# Reading an antibody interface on a DJ-1/PfpI family protein

The surface covered by this antibody Fv is a mosaic of strand, loop and helix on a DJ-1/PfpI family protein from Campylobacterales. Much of it is acidic, with a few basic residues and greasy patches in between.

Target sequence: MARVCVPLAKGFEEIEAVSLIDVMRRGGIDVVVAGVNEELVTGANGITLKADTDIKYVIADDLDMIVLPGGWDGTYALAENPTVQQLLKEMQAKEKIVGAICAAP

Starting binder, heavy chain (HC) and light chain (LC): VH: QVQLQQSGAEVMKPGASVKISCKGTGYIFEQFITEWVKQRPGHGLERIGEIDPFDGSTNYNEKFRGKATFTADKSSKTAYMQLSSLTSEDSAVYYCARETENGGYLIYWGQGTSVTVSS VL: DVLMTQTPLSLPVSLGDQASISCRSSQSLDNGNLKSFLEWYLQKPGQSPKLLIYKISKRFSGVPDRFSGSGSGTDFTLKISRVEAEDLGVYYCFQVFNFRHTFGGGTKLEIK

Backbone model:
């Protein structure tokens, strides 16, 4: 079964994140929603999602793909986070899929 | 040479507040989570919660929500825990600990700060 | 929160004995194919806790091979094949299943 991580940081774009999670889960994909040290993550428009786990416990070997949702503040927070950076490097080194949603400007 | 140096012992009156410091050296302070742990005599270790100095986000175990408040100062490389409305049940040794880069292991611990609440 | 129950609370041994410490969680720690991480710490008298085992069974650097961890689901075990005087103290399991990590109640390993 394919497993995809969707990391969330404060300021994420709710429409993009929820659409990714919902559509992939309806397609039978095992989606892991990971917070960055926050169980309850509030998006750019005030909607709060409960993460399944902390990003620090997500291991590249367990994933087929990682997809970053849009949102300027949320994307910036993820890009700067050392734990997220390390996971992305490991995904790339293991030749696994790294994606990003670019619809949010 | 990662070190966590905690503030000294405190003797407090019931109802007061106390603030414990934890200064981290030998690492980039804002890149690592600081955990706080309570140990009452005879009660073992209890996790209070953690703070991410990068963005100030906090996570508290429910028992300590409203009792403990975490802050961090990047310029002084110091994490703080404030305990409010002290009672005798707050008498304990309090540790700070730093998580590893990956996996959340607690390798580096402070020396502990004793708080005594006496009437 | 996930409750961690350790048994026994006290484990008197003679030096050279094998020791076994159990830790049970109130819910499975491997839910959703994310391997839950369970750790073991030793606190010697007058010292801060020290990491022994991480990811259920991996020994931290410098930990003797007489220590081993095992388990899955809700049941986990720390085993010491031959107890030495330096092994005395209180052992804690620690779960990192999600955001609210919890310790077990502790097991005191002591000379009988």
């Amino acid at each position: 079964m394919a497993r995809v991580c969707v990391p969330l940081a404060k300021g994420f774009e709710e429409i993009e994140a929820v659409s990714l999670i919902d559509v992939m889960r309806r397609g039978g994909i095992d989606v892991v929603v990971a917070g960055v040290n926050e169980e309850l993550v509030t998006g750019a428009n005030g909607i709060t999602l409960k993460a399944d786990t902390d990003i620090k416990y997500v291991i590249a070997d367990d994933l087929d793909m990682i997809v970053l949702p849009g949102g300027w503040d949320g994307t910036y927070a993820l890009a700067e986070n050392p734990t997220v950076q390390q996971l992305l490097k490991e995904m790339q080194a293991k030749e696994k899929i790294v994606g990003a949603i670019c619809a949010a400007p | 040479q990662v070190q966590l140096q905690q503030s000294g012992a405190e003797v407090m009156k019931p109802g007061a507040s106390v603030k414990i410091s934890c200064k981290g050296t030998g690492y980039i302070f804002e890149q690592f989570i600081t955990e706080w742990v309570k140990q009452r005599p005879g009660h073992g270790l209890e996790r209070i919660g953690e703070i991410d100095p990068f963005d100030g986000s906090t996570n508290y175990n429910e028992k300590f929500r409203g009792k403990a408040t975490f802050t961090a100062d990047k310029s002084s490389k110091t994490a703080y825990m404030q305990l409010s409305s002290l009672t005798s049940e707050d008498s304990a040794v309090y540790y700070c600990a730093r998580e590893t880069e990956n996996g959340g292991y607690l390798i580096y611990w402070g020396q502990g700060t004793s708080v005594t609440v006496s009437s | 929160d996930v409750l961690m129950t350790q048994t026994p609370l006290s484990l008197p041994v003679s030096l050279g004995d094998q020791a076994s410490i159990s830790c049970r969680s109130s819910q499975s720690l491997d839910n959703g194919n994310l391997k839950s991480f369970l750790e073991w710490y030793l606190q010697k008298p007058g010292q801060s806790p020290k990491l022994l085992i991480y990811k259920i069974s991996k020994r931290f650097s410098g930990v003797p091979d007489r220590f081993s961890g095992s388990g899955s689901g809700t049941d986990f075990t720390l085993k010491i094949s031959r107890v030495e005087a330096e092994d005395l103290g209180v052992y804690y399991c620690f779960q990192v299943f999600n955001f609210r990590h919890t310790f077990g109640g502790g097991t005191k390993l002591e000379i009988k």

The strand residues include Arg3 and Asp30 to Val32, the loops run through Asn37 to Glu39 and Ala51 to Asp54, and helices contribute Lys56, Tyr57 and the stretch from Pro82 to Glu90. Every pose and ranking here is a structure prediction model's opinion, not a laboratory result. Residues are numbered sequentially along each chain.

## The CDR loops facing the target

The first variant carried HC Ser57Gln + HC Glu99Gln + LC Phe99Leu, in CDR-H2, CDR-H3 and CDR-L3. The model had not placed the starting design reliably, so the old residues had no dependable contacts to describe. The variant scored below the baseline, which stayed in place. It had no trustworthy pose either, so the contacts could not explain the drop.

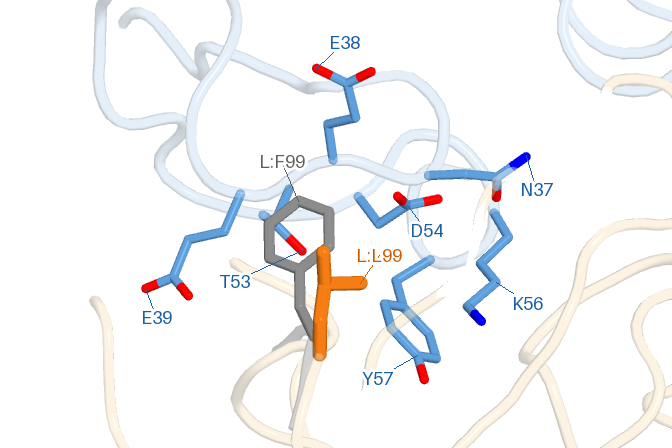
LC Phe99Leu, with the old side chain in gray, the new one in orange and target residues, including Asn37, Asp54 and Tyr57, in blue. In every panel, a dashed line is a polar contact in that particular model; the text counts only contacts that most of the models share.

The second variant combined HC Gln31Tyr + HC Asp52Thr + LC Asn33Lys, in CDR-H1, CDR-H2 and CDR-L1. Again, the old residues had no reliable placement. The result was level with the baseline, which was kept, and the new side chains could not be placed with confidence.

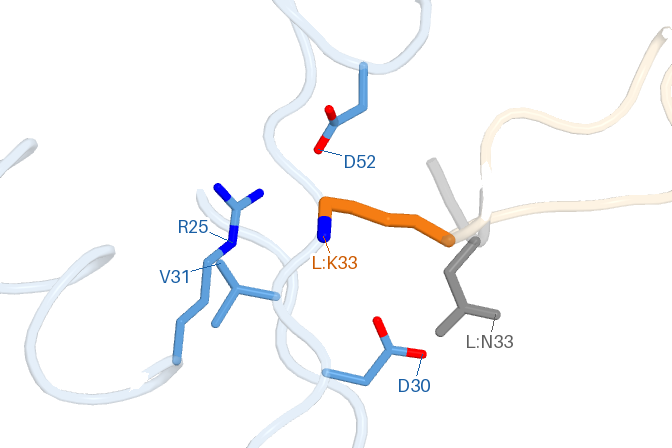
LC Asn33Lys near target Arg25, Asp30, Val31 and Asp52, with the old binder laid onto the new pose.

The third variant carried HC Ile33His from CDR-H1, plus LC Asn33Lys + LC Ser36Asn from CDR-L1, all at positions without a settled contact. It was predicted to bind far better and became the baseline, now with a reliable pose. HC His33 hydrogen-bonded to target Asn37. LC Lys33 packed against Asp52 and bonded to Arg3 through its backbone, though its charge sat near the like charge of Arg25. LC Asn36 made no lasting contact. A polar HC His33 probably suited Asn37, but the three mutations arrived together and cannot be ranked.

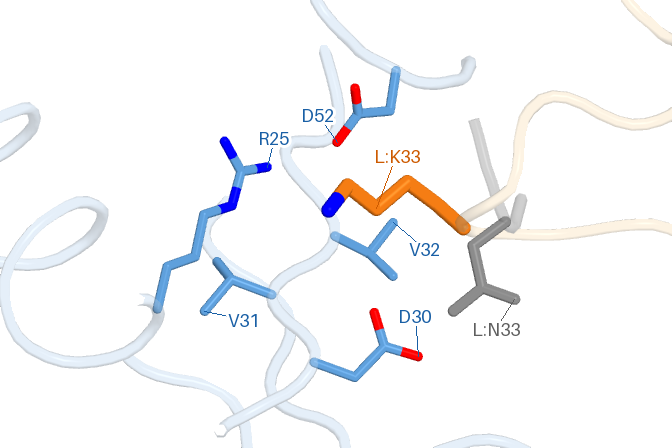
LC Asn33Lys near target Arg25, Asp30, Val32 and Asp52, with the old binder laid onto the new pose.

## Around Asn37, Glu38 and Asp54

The next variant was HC Asp52Asn + HC Gly103Tyr + LC Phe99Ile. In the baseline, HC Asp52 hydrogen-bonded to and packed on Asn37, HC Gly103 grazed Lys56, Tyr57 and Ile59, and LC Phe99 lay across Gly35, Asn37, Glu38, Glu39, Thr53 and Asp54. The combination was computed to be strongly unfavorable, and the baseline stood. The pose was no longer reliable, so no single mutation could be blamed.

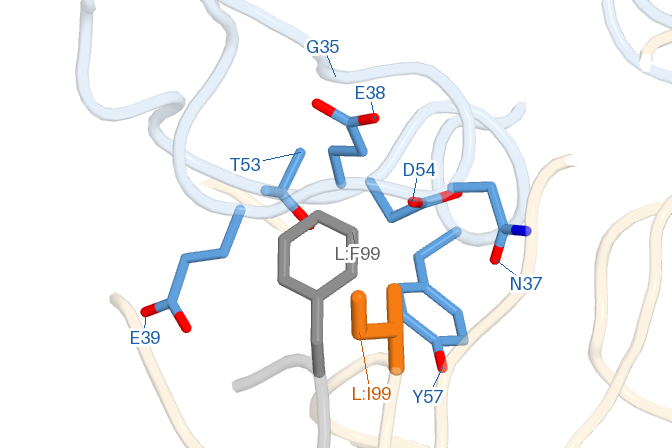
LC Phe99Ile near target Asn37, Glu38, Glu39, Thr53 and Asp54.

LC Phe99Lys then came alone, replacing the same broad contact with a charged chain. It scored far below the baseline, which was retained, and the dependable pose vanished. Even with acidic Glu38, Glu39 and Asp54 nearby, lysine's charge apparently did not make up for the lost aromatic ring.

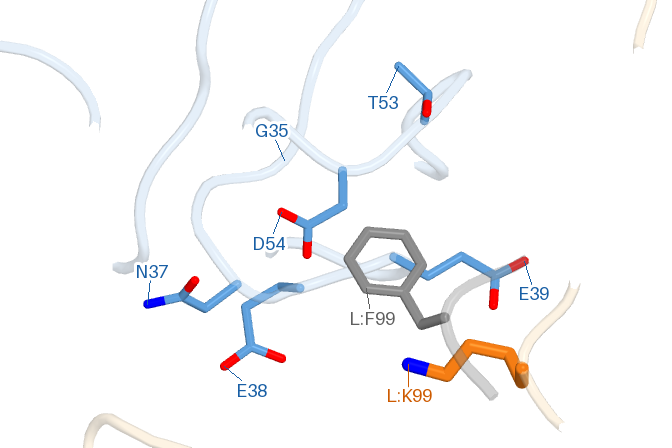
LC Phe99Lys near target Asn37, Glu38, Glu39, Thr53 and Asp54.

## The strand patch from Arg3 to Asp52

LC Lys33His was also a single mutation. The lysine had bonded to Arg3 through its backbone, packed on Asp52 and sat near Arg25. Histidine was predicted to bind better and joined the baseline. It kept the Arg3 bond, added hydrogen bonds to Asp30 and to the backbone of Val31, and packed on Asp30, Val32 and Asp52. Less like charge beside Arg25 is a likely part of the gain.

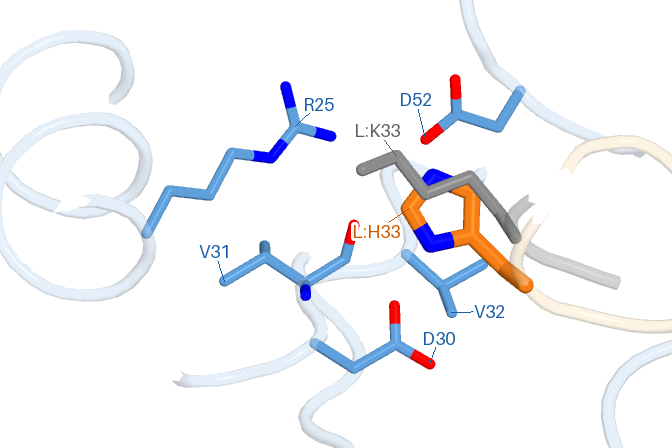
LC Lys33His near target Arg25, Asp30, Val31, Val32 and Asp52.

The following variant joined HC Asp55His + LC His33Asn + LC Lys55Leu. HC Asp55 only skimmed Asn37, and LC His33 held the strand contacts just described. LC Lys55, in CDR-L2, packed on Ile59 and formed a salt bridge with Asp62. The trio showed a large predicted loss, leaving the baseline unchanged and the pose unreliable. Leucine cannot form that salt bridge, which may have contributed, but the three effects were not separated.

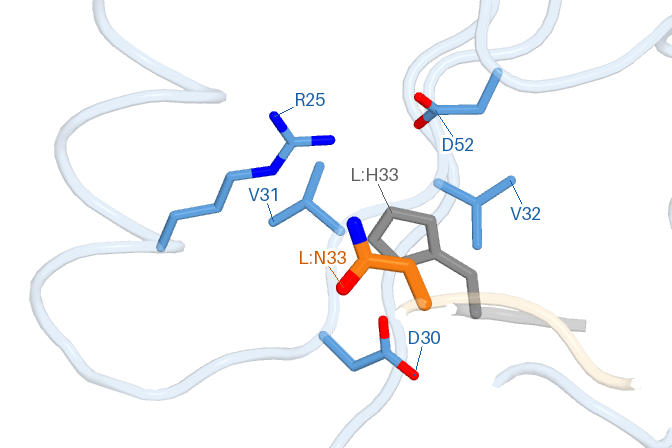
LC His33Asn near target Arg25, Asp30, Val31, Val32 and Asp52.

## The Pro82 corner and the Asn37 loop

HC Phe54Ala trimmed a CDR-H2 side chain that packed on target Glu80 and Pro82. On its own, this mutation was computed to be far less favorable than the baseline, which remained. Alanine made no lasting contact, and HC Asp52 and HC Ser57 also stopped packing on Asn37. The small side chain was probably too short to replace the ring's greasy contact.

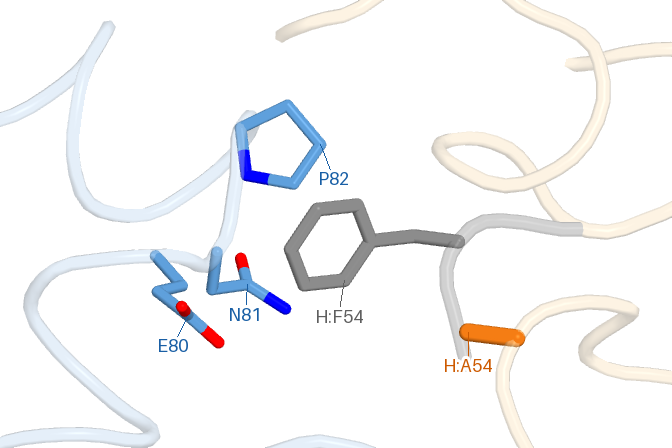
HC Phe54Ala near target Glu80, Asn81 and Pro82.

LC Lys35Thr changed a CDR-L1 residue with no lasting target contact. The score was essentially unchanged, and the baseline was kept. Threonine found no steady partner either, consistent with a position that mattered little in this pose.

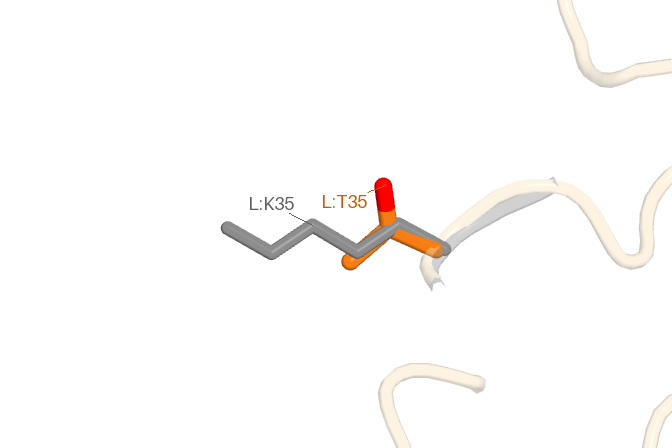
LC Lys35Thr, with no target residue close enough to be drawn.

HC Ser57Asn altered a small CDR-H2 side chain that packed on target Asn37. This variant was predicted to bind worse, so the baseline held. Asparagine still packed on Asn37, and the listed contacts do not explain the decline.

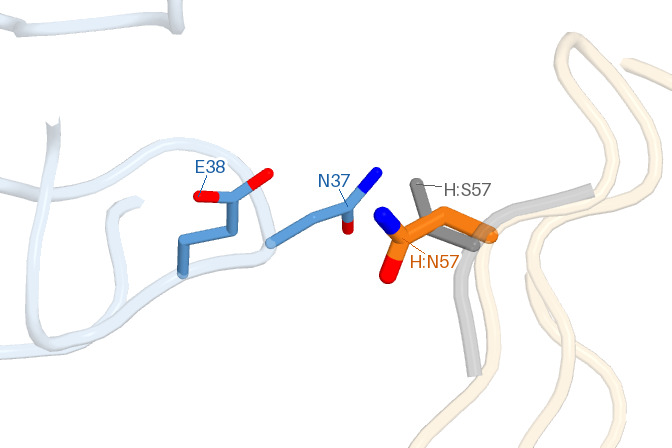
HC Ser57Asn near target Asn37 and Glu38.

HC Asp52Gly removed the side chain that hydrogen-bonded to and packed on Asn37. It scored below the baseline and was not carried forward. Glycine made no lasting contact; HC His33 now packed on Asn37, but evidently without full compensation. The loss of a polar partner for Asn37 is the likely reason.

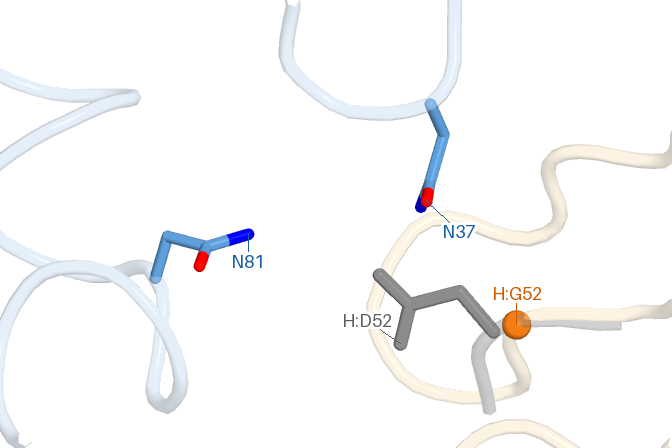
HC Asp52Gly near target Asn37 and Asn81.

## The strand patch, Tyr57 and Lys56

The next variant brought together LC His33Lys + LC Phe37Val + LC Val96Ser. LC His33 held the strand patch, while LC Phe37 and LC Val96 both packed on Tyr57. The set was predicted to bind far worse, and the baseline survived. Lysine gained a salt bridge with Asp30 but again sat near Arg25. Valine made no lasting contact, and serine merely brushed Tyr57. Thinner greasy cover over Tyr57 may have contributed, though the shares are unknown.

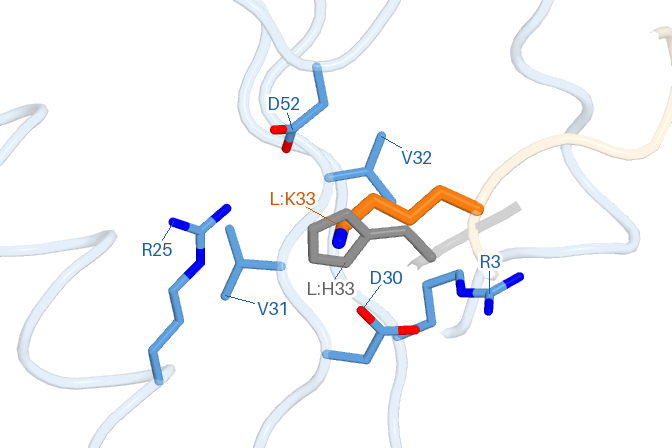
LC His33Lys near target Arg3, Arg25, Asp30, Val32 and Asp52.

HC Glu99Gly + HC Glu101Asp + LC His33Asp came next. HC Glu99 packed on Lys56 and formed a salt bridge with it, HC Glu101 touched Gln86 only lightly, and LC His33 held its strand contacts. The variant fell far below the baseline, which stayed, and no reliable pose remained. Glycine cannot pair with Lys56's charge, a plausible contributor that was not tested alone.

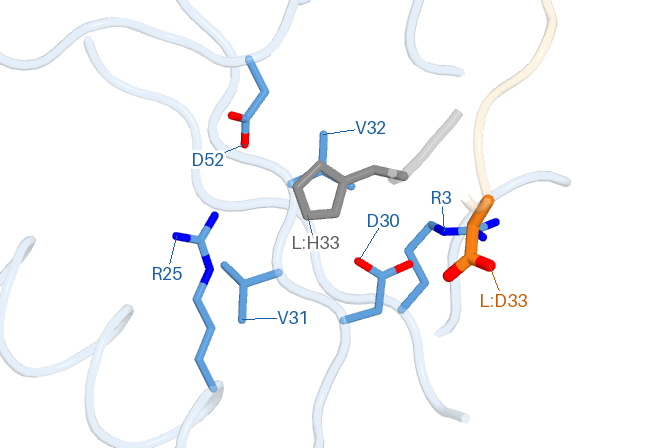
LC His33Asp near target Arg3, Arg25, Asp30 and Asp52, laid onto the earlier design's pose.

Another trio was LC His33Phe + LC Asn98Tyr + LC Phe99Lys. LC His33 and LC Phe99 had their established contacts, while LC Asn98 had no lasting one. There was a large predicted loss, with no dependable pose, and the baseline was unchanged. LC Phe99Lys had been similarly costly alone, so this result says little about the other two.

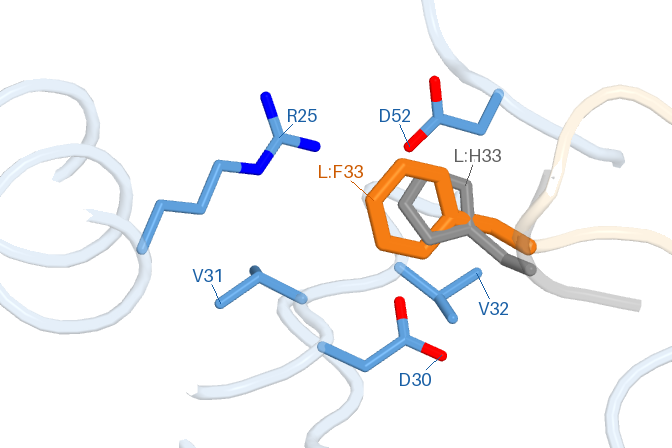
LC His33Phe near target Arg25, Asp30, Val31, Val32 and Asp52, laid onto the earlier design's pose.

HC Asp52Glu + HC Asn102Ile + HC Gly103Pro followed. HC Asp52 served Asn37, HC Asn102 hydrogen-bonded to and packed on Glu90, and HC Gly103 paired backbone to backbone with Lys56. The combination was computed to be far less favorable, so the baseline stood. Glutamate bonded to both Asn37 and Asn81, but isoleucine lost Glu90 and proline only grazed Lys56. Those two losses probably outweighed the extra bond.

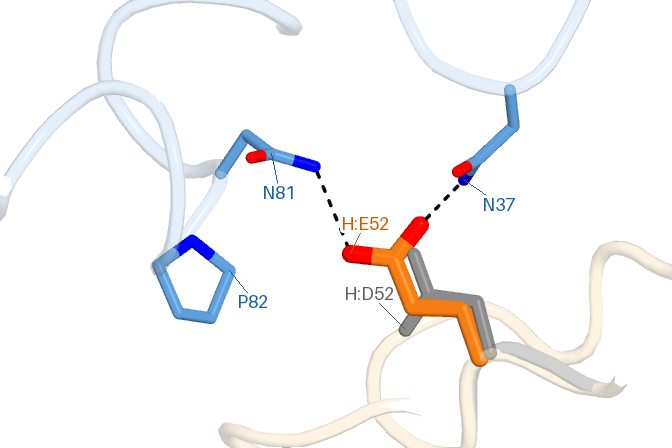
HC Asp52Glu near target Asn37, Asn81 and Pro82.

## The helix from Pro82 to Glu90

The next variant carried HC Glu101Ile + HC Asn102Thr + LC His101Pro. HC Glu101 lightly touched Gln86, HC Asn102 bonded to and packed on Glu90, and LC His101 hydrogen-bonded to and packed on Tyr57. It scored far above the baseline and replaced it. HC Ile101 packed on Thr83 and Gln86, with a backbone bond to Thr83. HC Thr102 kept the Glu90 bond and also packed on Gln86 and Leu87. LC Pro101 only grazed Tyr57. Fuller packing along the helix likely helped, although the three mutations were not separated.

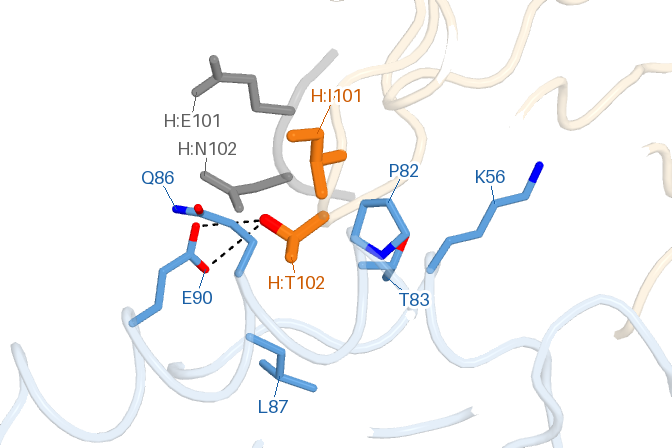
HC Glu101Ile and HC Asn102Thr near target Lys56, Thr83, Gln86, Leu87 and Glu90.

LC Gly32Tyr + LC Lys35Thr + LC Val96Lys changed a glycine that skimmed Asp30, a lysine without lasting contact and a valine packed on Tyr57. The outcome was a tie, and the baseline was kept. Tyrosine packed on Val31, Val32 and Asp52 and bonded to Asp52; threonine bonded to Asp62; lysine still packed on Tyr57. Meanwhile, LC His33 lost its contacts with Val31, so gains and losses may have offset one another.

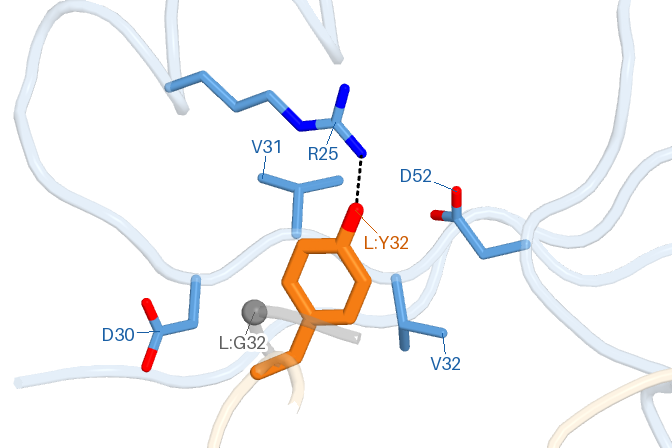
LC Gly32Tyr near target Asp30, Val31, Val32 and Asp52, with the old binder laid onto the new pose.

HC Ile101Arg + LC Lys58Gly + LC Val96Ala changed the isoleucine on Thr83 and Gln86, a lysine in a salt bridge with Asp61 and the valine on Tyr57. The variant was predicted to bind worse, and the baseline remained. Arginine kept the Thr83 bond, added one to Gln86 and reached Pro82, while alanine still packed on Tyr57. Glycine lost the Asp61 salt bridge, a possible reason for the decline.

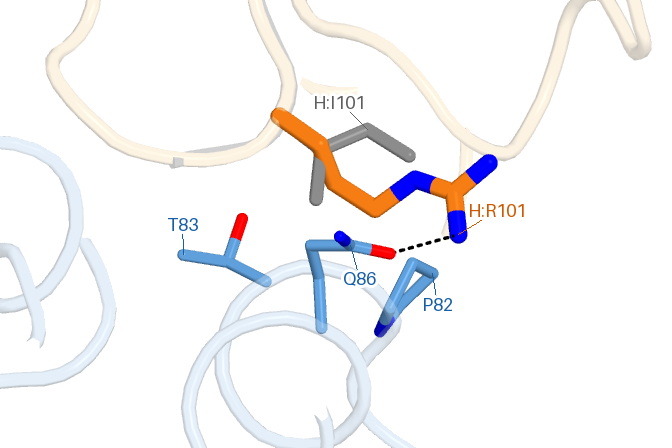
HC Ile101Arg near target Pro82, Thr83 and Gln86.

The best design overall was therefore the variant that introduced HC Ile101, HC Thr102 and LC Pro101, on top of HC His33, LC His33 and LC Asn36. It was predicted to bind far better than the starting design, with a confident pose.

Final binder, HC and LC: VH: QVQLQQSGAEVMKPGASVKISCKGTGYIFEQFHTEWVKQRPGHGLERIGEIDPFDGSTNYNEKFRGKATFTADKSSKTAYMQLSSLTSEDSAVYYCARETITGGYLIYWGQGTSVTVSS VL: DVLMTQTPLSLPVSLGDQASISCRSSQSLDNGHLKNFLEWYLQKPGQSPKLLIYKISKRFSGVPDRFSGSGSGTDFTLKISRVEAEDLGVYYCFQVFNFRPTFGGGTKLEIK

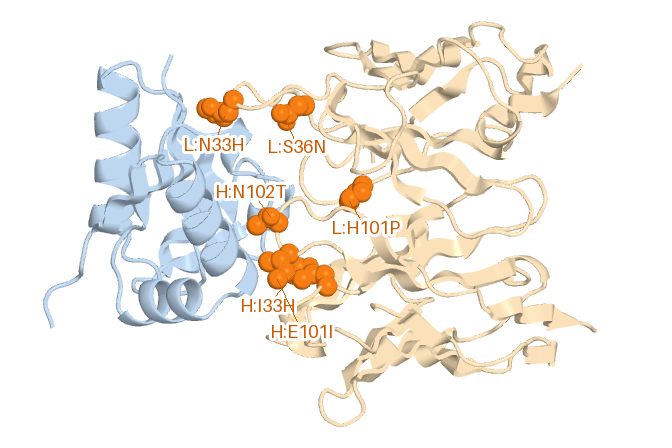
The whole final complex, with the target in pale blue, the binder in pale orange and the side chains that differ from the start as orange spheres.

## What this target wants from a binder

The predictions favored an aromatic ring at two anchors. LC Phe99 covered the loops around Asn37 and Asp54, and HC Phe54 met Glu80 and Pro82. Lysine at the first and alanine at the second were each costly alone.

Asn37 favored an acidic partner at HC52, where glycine alone was worse. Asparagine and glutamate there were tried only in losing combinations. A small serine was preferred over asparagine at HC57.

Beside Arg25, Asp30 and Asp52, LC33 favored histidine over lysine in a direct comparison; asparagine, aspartate and phenylalanine appeared in poorer combinations, so their own effects remain uncertain. Along the helix, isoleucine at HC101 and threonine at HC102 looked promising, but they arrived together with LC Pro101.

Charge pairing also recurred in the final pose: HC Glu99 with Lys56, LC Lys55 with Asp62 and LC Lys58 with Asp61. Removing these partners always coincided with other changes, so keeping them is a cautious preference. LC35 appeared tolerant. The predictions advise against shrinking the aromatic anchors, placing a positive charge near Arg25, or judging a mutation by its number of new contacts alone.